Interviewer: How does a small protein grip a site that offers backbone hydrogen bonds and greasy side chains, bordered by charges? The target is a class I SAM-dependent methyltransferase from Actinomycetes.

Its sequence is: MTTESFDREFWERRWTQVIREHPDQVAGRPPNAHLLGQVGDLPPGRALDAGCGHGAEAIWLAASGWQVTAVDFSAAALEHARTTARAIGADVVERIDWVEGDLGSWTPAPRHFDLVSCLYVHVNGSVAEMVTRLGNGVAPGGTLFLVGHLPVDP

The 81-residue starting minibinder is: GPLLKIEDEEKEGDIIMTIKFSEDYEERPKPDPEEVSELLKKIVELRQKAKGAEELKKIIEEKYGELLKKFGIELEAKDNN

This is the structural model for those sequences.
């Protein structure tokens, strides 16, 4: 019996409620709608949220059954993300590994992730080298999902 | 350490890229990391010049379609409208 049917609109309303109830602790936005549309029909596996910020996408993925590694440079953002996850539920907390890391040099385990998501991330240095490192982390049959304009390194 | 600037707002004209790796990816001739890096760099540069995702997809397929097929990589692009 499967319990993973998860209405994206229901989750977005719940996320809005969490932000409303915890305004000083949660400065994030709702999960990116393009990511939700892209991966909502995929069977859950291992996901990397590269540049996770305050954790909206990582938490949504975990709530959807994914085992998530969430990487961000900011220890403060990660601590806020952990607090949000605790407010949502223990199953979310158990599915996320929060990692403080600089995407300008951080390297995923090779061929490890079924989904690598990189949304609106900027680095000092080569965007192409960052994307290559992230791509090397994608397992066979997996997906690298990129959104944003990267003006730092044309 | 490096300065990170994160934009949390979508912009008109942004292109959403999905890069899929085949299930037999490890069985294919693996690209040299420099080849993958150069390919991704060229794709990003083309994105800045394209009028939208459909034009970008046509140019990428024309110029890099055989290389993507060789490496077992499939690229999709969509406009953020």
């Amino acid at each position: 019996m499967t319990t993973e049917s998860f209405d994206r609109e229901f989750w977005e309303r719940r996320w809005t409620q969490v932000i409303r109830e915890h305004p000083d602790q949660v400065a994030g936005r709702p999960p990116n709608a393009h990511l939700l549309g892209q991966v909502g029909d995929l069977p859950p596996g291992r996901a990397l949220d590269a540049g996770c910020g305050h954790g909206a996408e990582a938490i949504w993925l975990a709530a959807s059954g994914w085992q998530v590694t969430a990487v961000d440079f900011s220890a403060a953002a990660l601590e806020h993300a952990r607090t949000t996850a605790r407010a949502i539920g223990a199953d979310v907390v158990e599915r996320i590994d929060w990692v403080e890391g600089d995407l300008g040099s951080w390297t995923p385990a090779p061929r490890h992730f079924d989904l690598v998501s990189c949304l609106y991330v900027h680095v000092n240095g080569s965007v192409a080298e960052m994307v290559t490192r992230l791509g090397n982390g994608v397992a066979p049959g997996g997906t690298l999902f990129l959104v944003g304009h990267l003006p730092v390194d044309p | 350490g490096p300065l990170l600037k994160i934009e949390d707002e979508e912009k008109e004209g942004d292109i959403i890229m999905t890069i899929k790796f085949s299930e037999d990816y490890e069985e294919r001739p693996k690209p040299d990391p420099e080849e993958v890096s150069e390919l991704l760099k060229k794709i990003v540069e083309l994105r800045q010049k394209a009028k939208g995702a459909e034009e970008l997809k046509k140019i990428i397929e024309e110029k890099y379609g055989e290389l993507l097929k060789k490496f077992g990589i499939e690229l999709e692009a969509k406009d953020n409208n």

Designer: The binder lays a strand along the target's Gly141 to Leu146, with a helix alongside. All structures and binding effects here are computed, and none has been tested experimentally.

Interviewer: Each round modifies the parent, the best design so far. What does Y25W+E26K do?

Designer: Both loop residues touch target Pro140, and Glu26 forms a salt bridge with target Arg111. The variant is predicted to bind worse. Trp25 reaches both residues, but Lys26 loses the bridge. A positive charge near arginine may hurt, as might the bulkier ring.

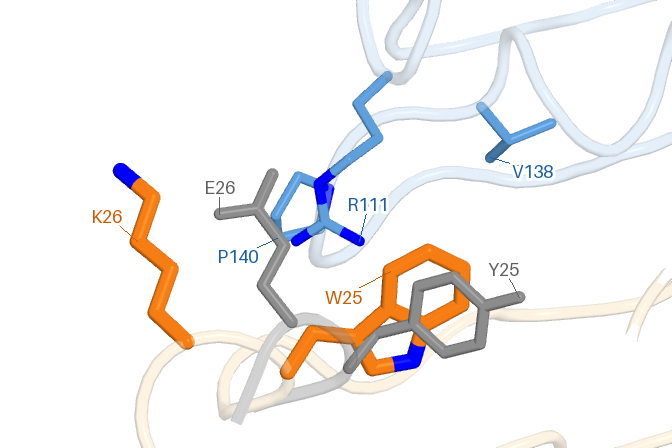
Y25W+E26K near target Arg111 and Pro140, with old side chains gray, new ones orange and target residues blue. Throughout, dashed lines are the polar contacts of just the one model drawn; the description keeps to bonds found in a majority of the models.

Interviewer: And E10Q+L40G?

Designer: Loop residue Glu10 rests against target Tyr120, and helix residue Leu40 against target Val131. This pair is predicted to bind far worse, with no reliable placement. Glycine removes a hydrophobic contact and may loosen the helix, though Glu10's lost charge could also matter.

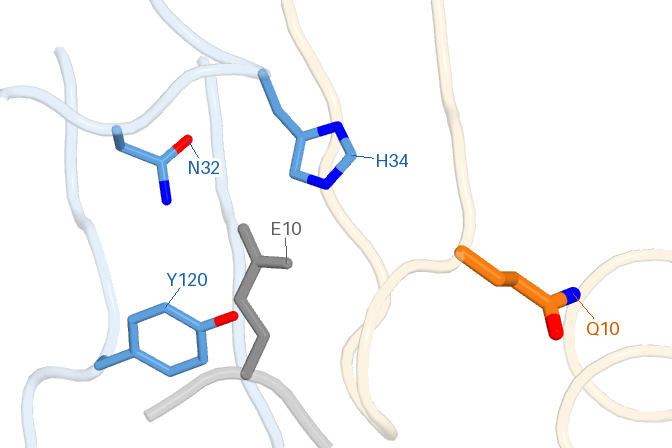
E10Q overlaid on the parent's pose, near target His34 and Tyr120.

Interviewer: What about D8E+I19N?

Designer: Asp8 pairs with target Arg29, while strand residue Ile19 meets target Leu144 through backbone and side chain. Predicted binding is far worse, and the pose is uncertain. Since Glu8 keeps the charge, I suspect the polar asparagine beside leucine.

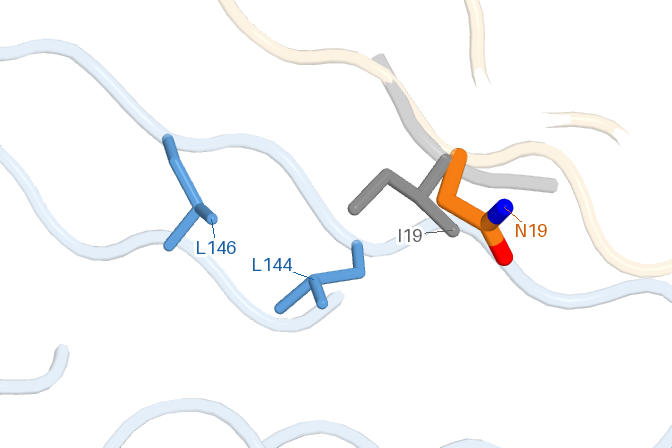
I19N beside target Leu144 and Leu146.

Interviewer: How does P2N+E26F fare?

Designer: Pro2 grazes target Phe73, and Glu26 has its Arg111 bridge. The variant is predicted to bind about as well as the parent. Asn2 settles against Phe73, and Phe26 against target Arg111 and Pro140, so packing may substitute for the bridge.

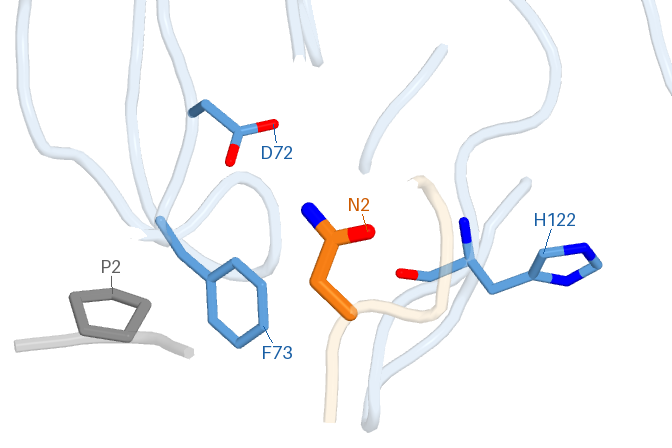
P2N near target Asp72, Phe73 and His122, with the old binder overlaid on the new pose.

Interviewer: Next is E10K+F21E.

Designer: Glu10 touches target Tyr120. Strand residue Phe21 lies against target Val138 and makes backbone hydrogen bonds to target Gly141 and Gly142. The result is predicted to bind far worse, and no convincing pose emerges. Putting a carboxylate against valine is probably costly, but the charge reversal may contribute.

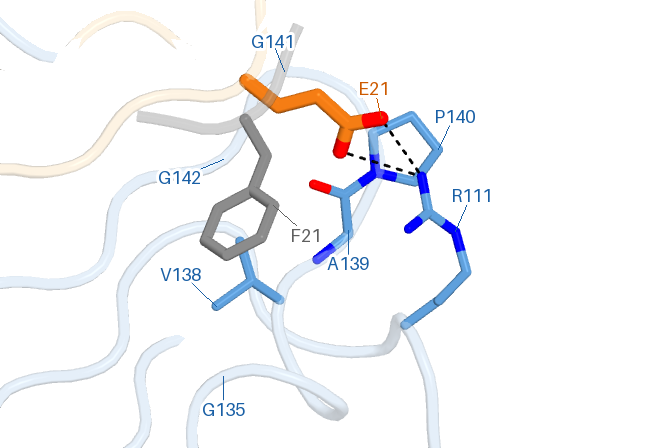
F21E near target Val138, Gly141 and Gly142.

Interviewer: What happens with I16M+L40N?

Designer: Strand residue Ile16 nestles among target His34, Phe145 and Val147, while Leu40 covers target Val131. The pair is predicted to bind worse, without a trustworthy pose. Methionine lacks isoleucine's strand-favoring branch, and asparagine is a polar partner for valine. Either could be responsible.

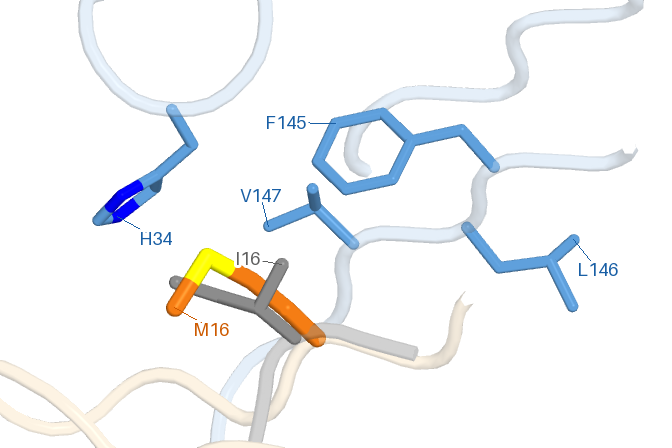
I16M among target His34, Phe145 and Val147.

Interviewer: And E7H+E26T?

Designer: Glu7 has no stable contact, while Glu26 bridges to target Arg111. Predicted binding is essentially unchanged. His7 brushes target Arg29 and Tyr120, and Thr26 still touches Arg111. The binder gains hydrogen bonds from Tyr25 to Arg111 and from Ser37 to target Asn136. Again the bridge seems dispensable.

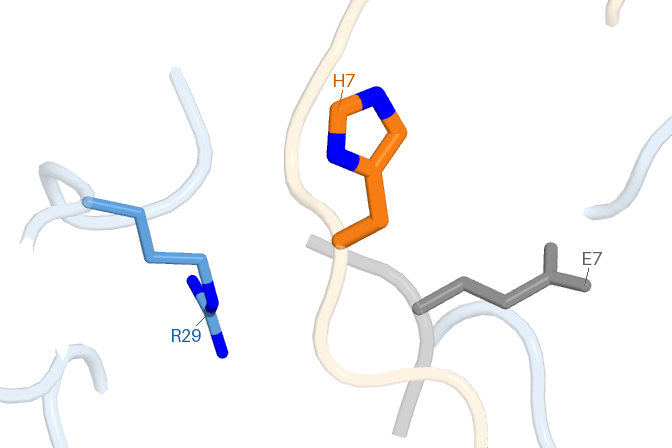
E7H near target Arg29, with the old binder overlaid on the new pose.

Interviewer: What of E7Y+F21D?

Designer: Glu7 holds nothing steadily, and Phe21 covers target Val138. This one is predicted to bind far worse and cannot be placed confidently. Position 7 has already accepted a ring, which points toward the charged aspartate replacing Phe21.

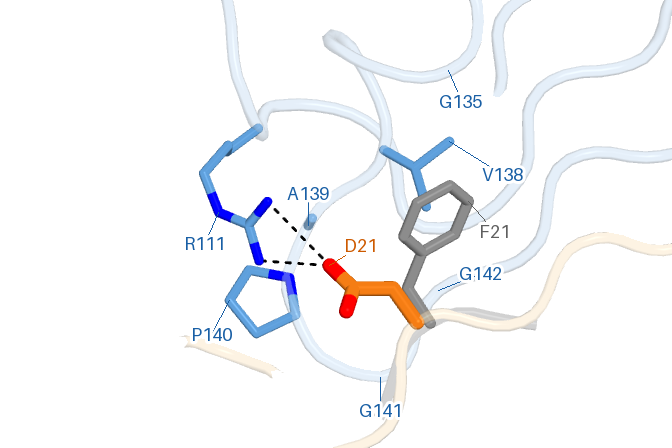
F21D near target Val138, Pro140 and Gly141.

Interviewer: Then E9Y+F21E?

Designer: Glu9 only skims target Tyr120, and Phe21 sits on target Val138. It too is predicted to bind far worse, with no dependable pose. An acid at 21 is the common thread across three variants, suggesting a need for hydrophobic cover, although it never appears alone.

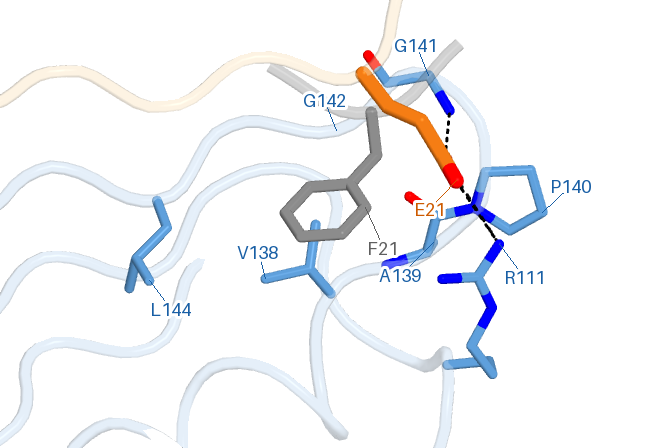
F21E near target Val138, Gly142 and Leu144.

Interviewer: What does S22G+R47M do?

Designer: Ser22, just past the strand, makes a backbone hydrogen bond to target Gly141. Helix residue Arg47 hardly reaches target Gly148. The variant is predicted to bind far better and becomes the parent. Both contacts persist, while binder Asp24 takes over target Arg111 and Pro140 from Glu26. Glycine may ease the turn, or methionine may suit the nonpolar surroundings, but the contacts don't settle it.

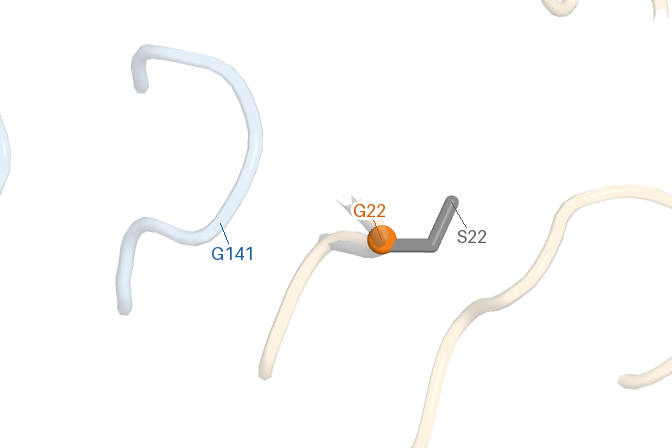
S22G beside target Gly141.

Interviewer: How about I6P+T18I?

Designer: Ile6 leans on target His122, and strand residue Thr18 hydrogen-bonds to target Gln38. This pair is predicted to bind better, so both replacements are kept. Pro6 only brushes target Tyr120 and His149. Ile18 gives up the hydrogen bond but packs against Gln38 and target Phe145. That added hydrophobic contact is a plausible cause, though proline may also stiffen its loop.

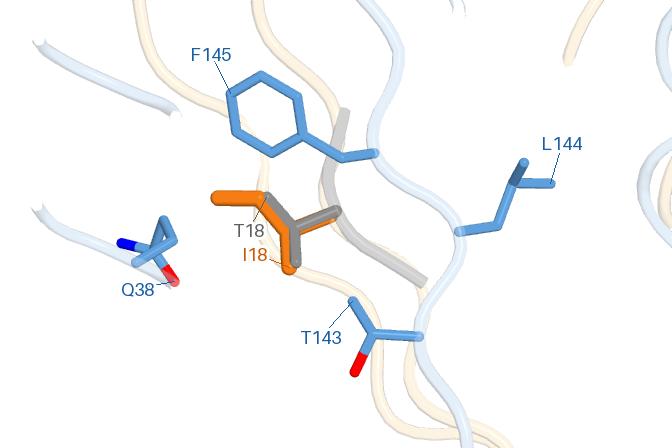
T18I beside target Gln38 and Phe145.

Interviewer: And G1F+I19L?

Designer: Gly1 has no lasting contact, and Ile19 pairs with target Leu144. The variant is predicted to bind about the same. Phe1 finds no partner, and binder Lys20 slips off target Thr143. Leu19 preserves both backbone bonding and packing, so greasy character seems to matter more here than branching.

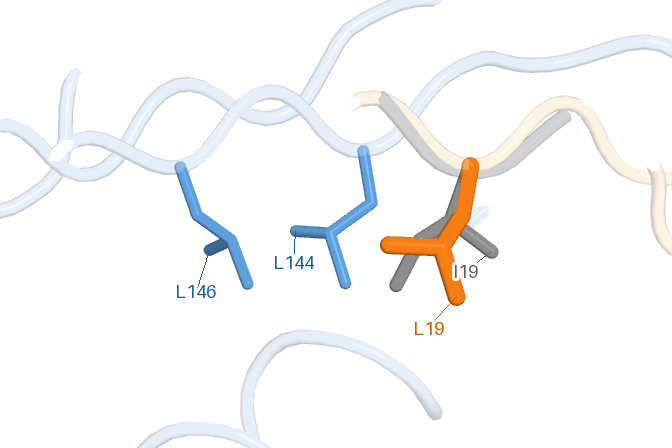
I19L beside target Leu144 and Leu146.

Interviewer: What comes of E45N+G52F?

Designer: Helix residue Glu45 and loop residue Gly52 just graze target Ala128 and Leu150, respectively. Predicted binding hardly moves. Asn45 remains marginal, Phe52 makes no stable contact, and a few contacts change elsewhere. Both positions appear peripheral.

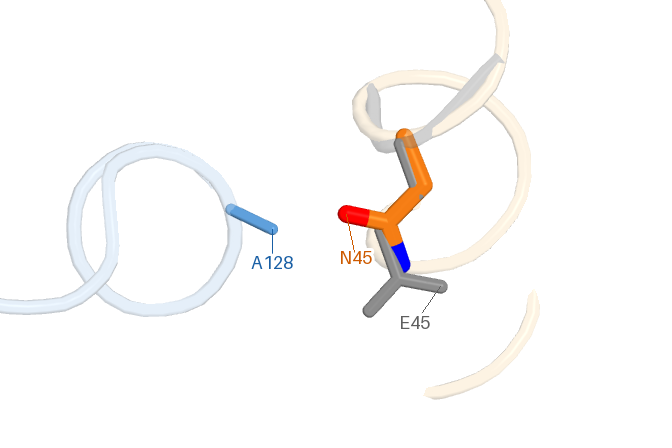
E45N near target Ala128.

Interviewer: What about K20Y+G72D?

Designer: Strand residue Lys20 lies against target Thr143, while Gly72 has no steady partner. The variant is predicted to bind better and becomes the parent. Tyr20 keeps Thr143 and hydrogen-bonds to target Gln38, and Asp72 stays unengaged. Tyrosine's reach and hydroxyl probably help. However, the pose also shifts, with binder Asp14 gaining target Val147 and losing its bond to target His149.

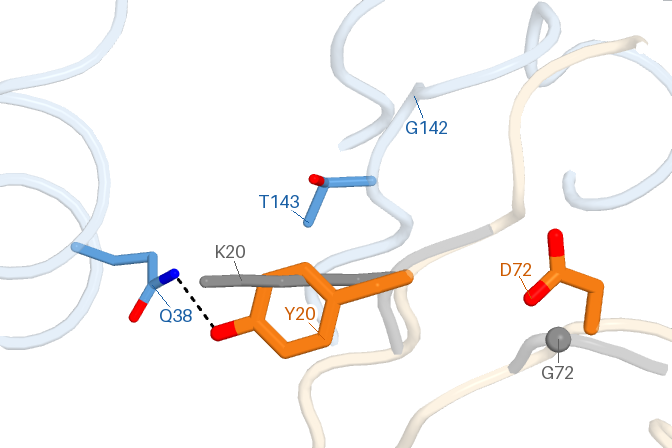
K20Y near target Gln38 and Thr143.

Interviewer: And D14E+M17I?

Designer: Both are strand residues. Asp14 hydrogen-bonds to target His34 and Tyr120 and packs against Tyr120 and target Val147. Met17 pairs with target Leu146. Conservative as they look, together they are predicted to bind far worse. Glu14 keeps the hydrogen bonds but loses the packing, Ile17 retains Leu146, and the pose moves. The longer acid or the branched isoleucine may disturb a close fit.

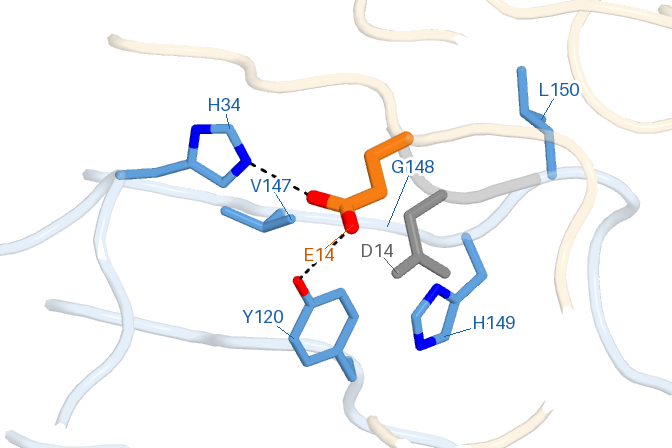
D14E near target His34, Tyr120 and Val147.

Interviewer: What does G22S+K69E do?

Designer: Gly22 bonds to target Gly141, and Lys69, in the second helix, has no regular contact. This is predicted to bind much like the parent, which stays. Ser22 keeps the backbone bond, and Glu69 finds no partner. Restoring serine at no apparent cost hints that Met47 drove the earlier gain, though the background now differs.

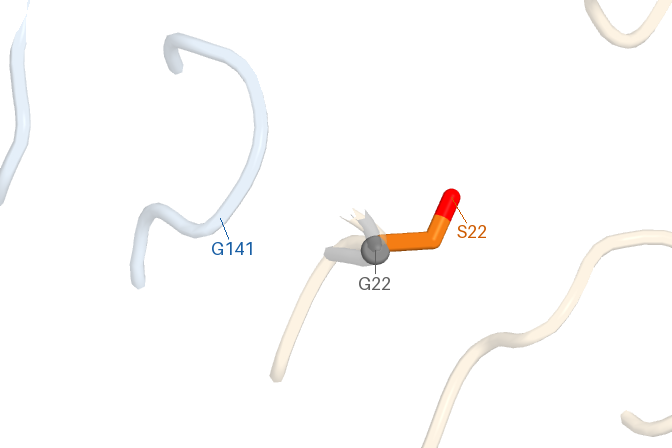
G22S beside target Gly141.

Interviewer: Which design is best overall?

Designer: The one carrying I6P+T18I+K20Y+S22G+R47M+G72D. It is predicted to bind far better than the start, with a confidently modeled interface.

Its sequence is: GPLLKPEDEEKEGDIIMIIYFGEDYEERPKPDPEEVSELLKKIVELMQKAKGAEELKKIIEEKYGELLKKFDIELEAKDNN

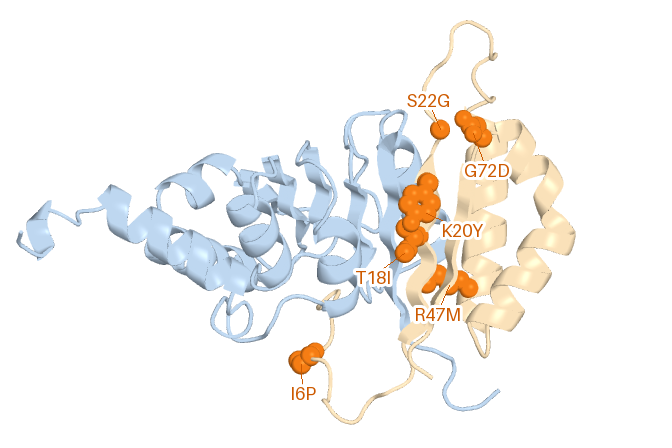
The final complex, with the target pale blue, the binder pale orange and changed side chains as orange spheres.

Interviewer: So what does this target want from a binder?

Designer: The predictions favor backbone pairing from binder Gly13 to Gly22, along target Leu150 to Gly141. That strand carries hydrophobic side chains: Ile16 and Ile18 at target Phe145, Met17 at Leu146, isoleucine or leucine at 19 against Leu144, and Phe21 on Val138. Its favored polar contacts are a short Asp14 to target His34 and Tyr120, and Tyr20 to target Gln38.

On the helix, they favor keeping Leu40, with Val44 against target Val131 and Met47, which now packs against target Leu146 and Val147. Binder Asp24 and Lys41 add salt bridges to target Arg111 and Glu129.

They argue against acids at 21, asparagine at 19, glycine or asparagine at 40, D14E+M17I, and perhaps lysine at 26 or losing Glu10. Because the replacements all come in pairs, each single-residue preference remains an inference.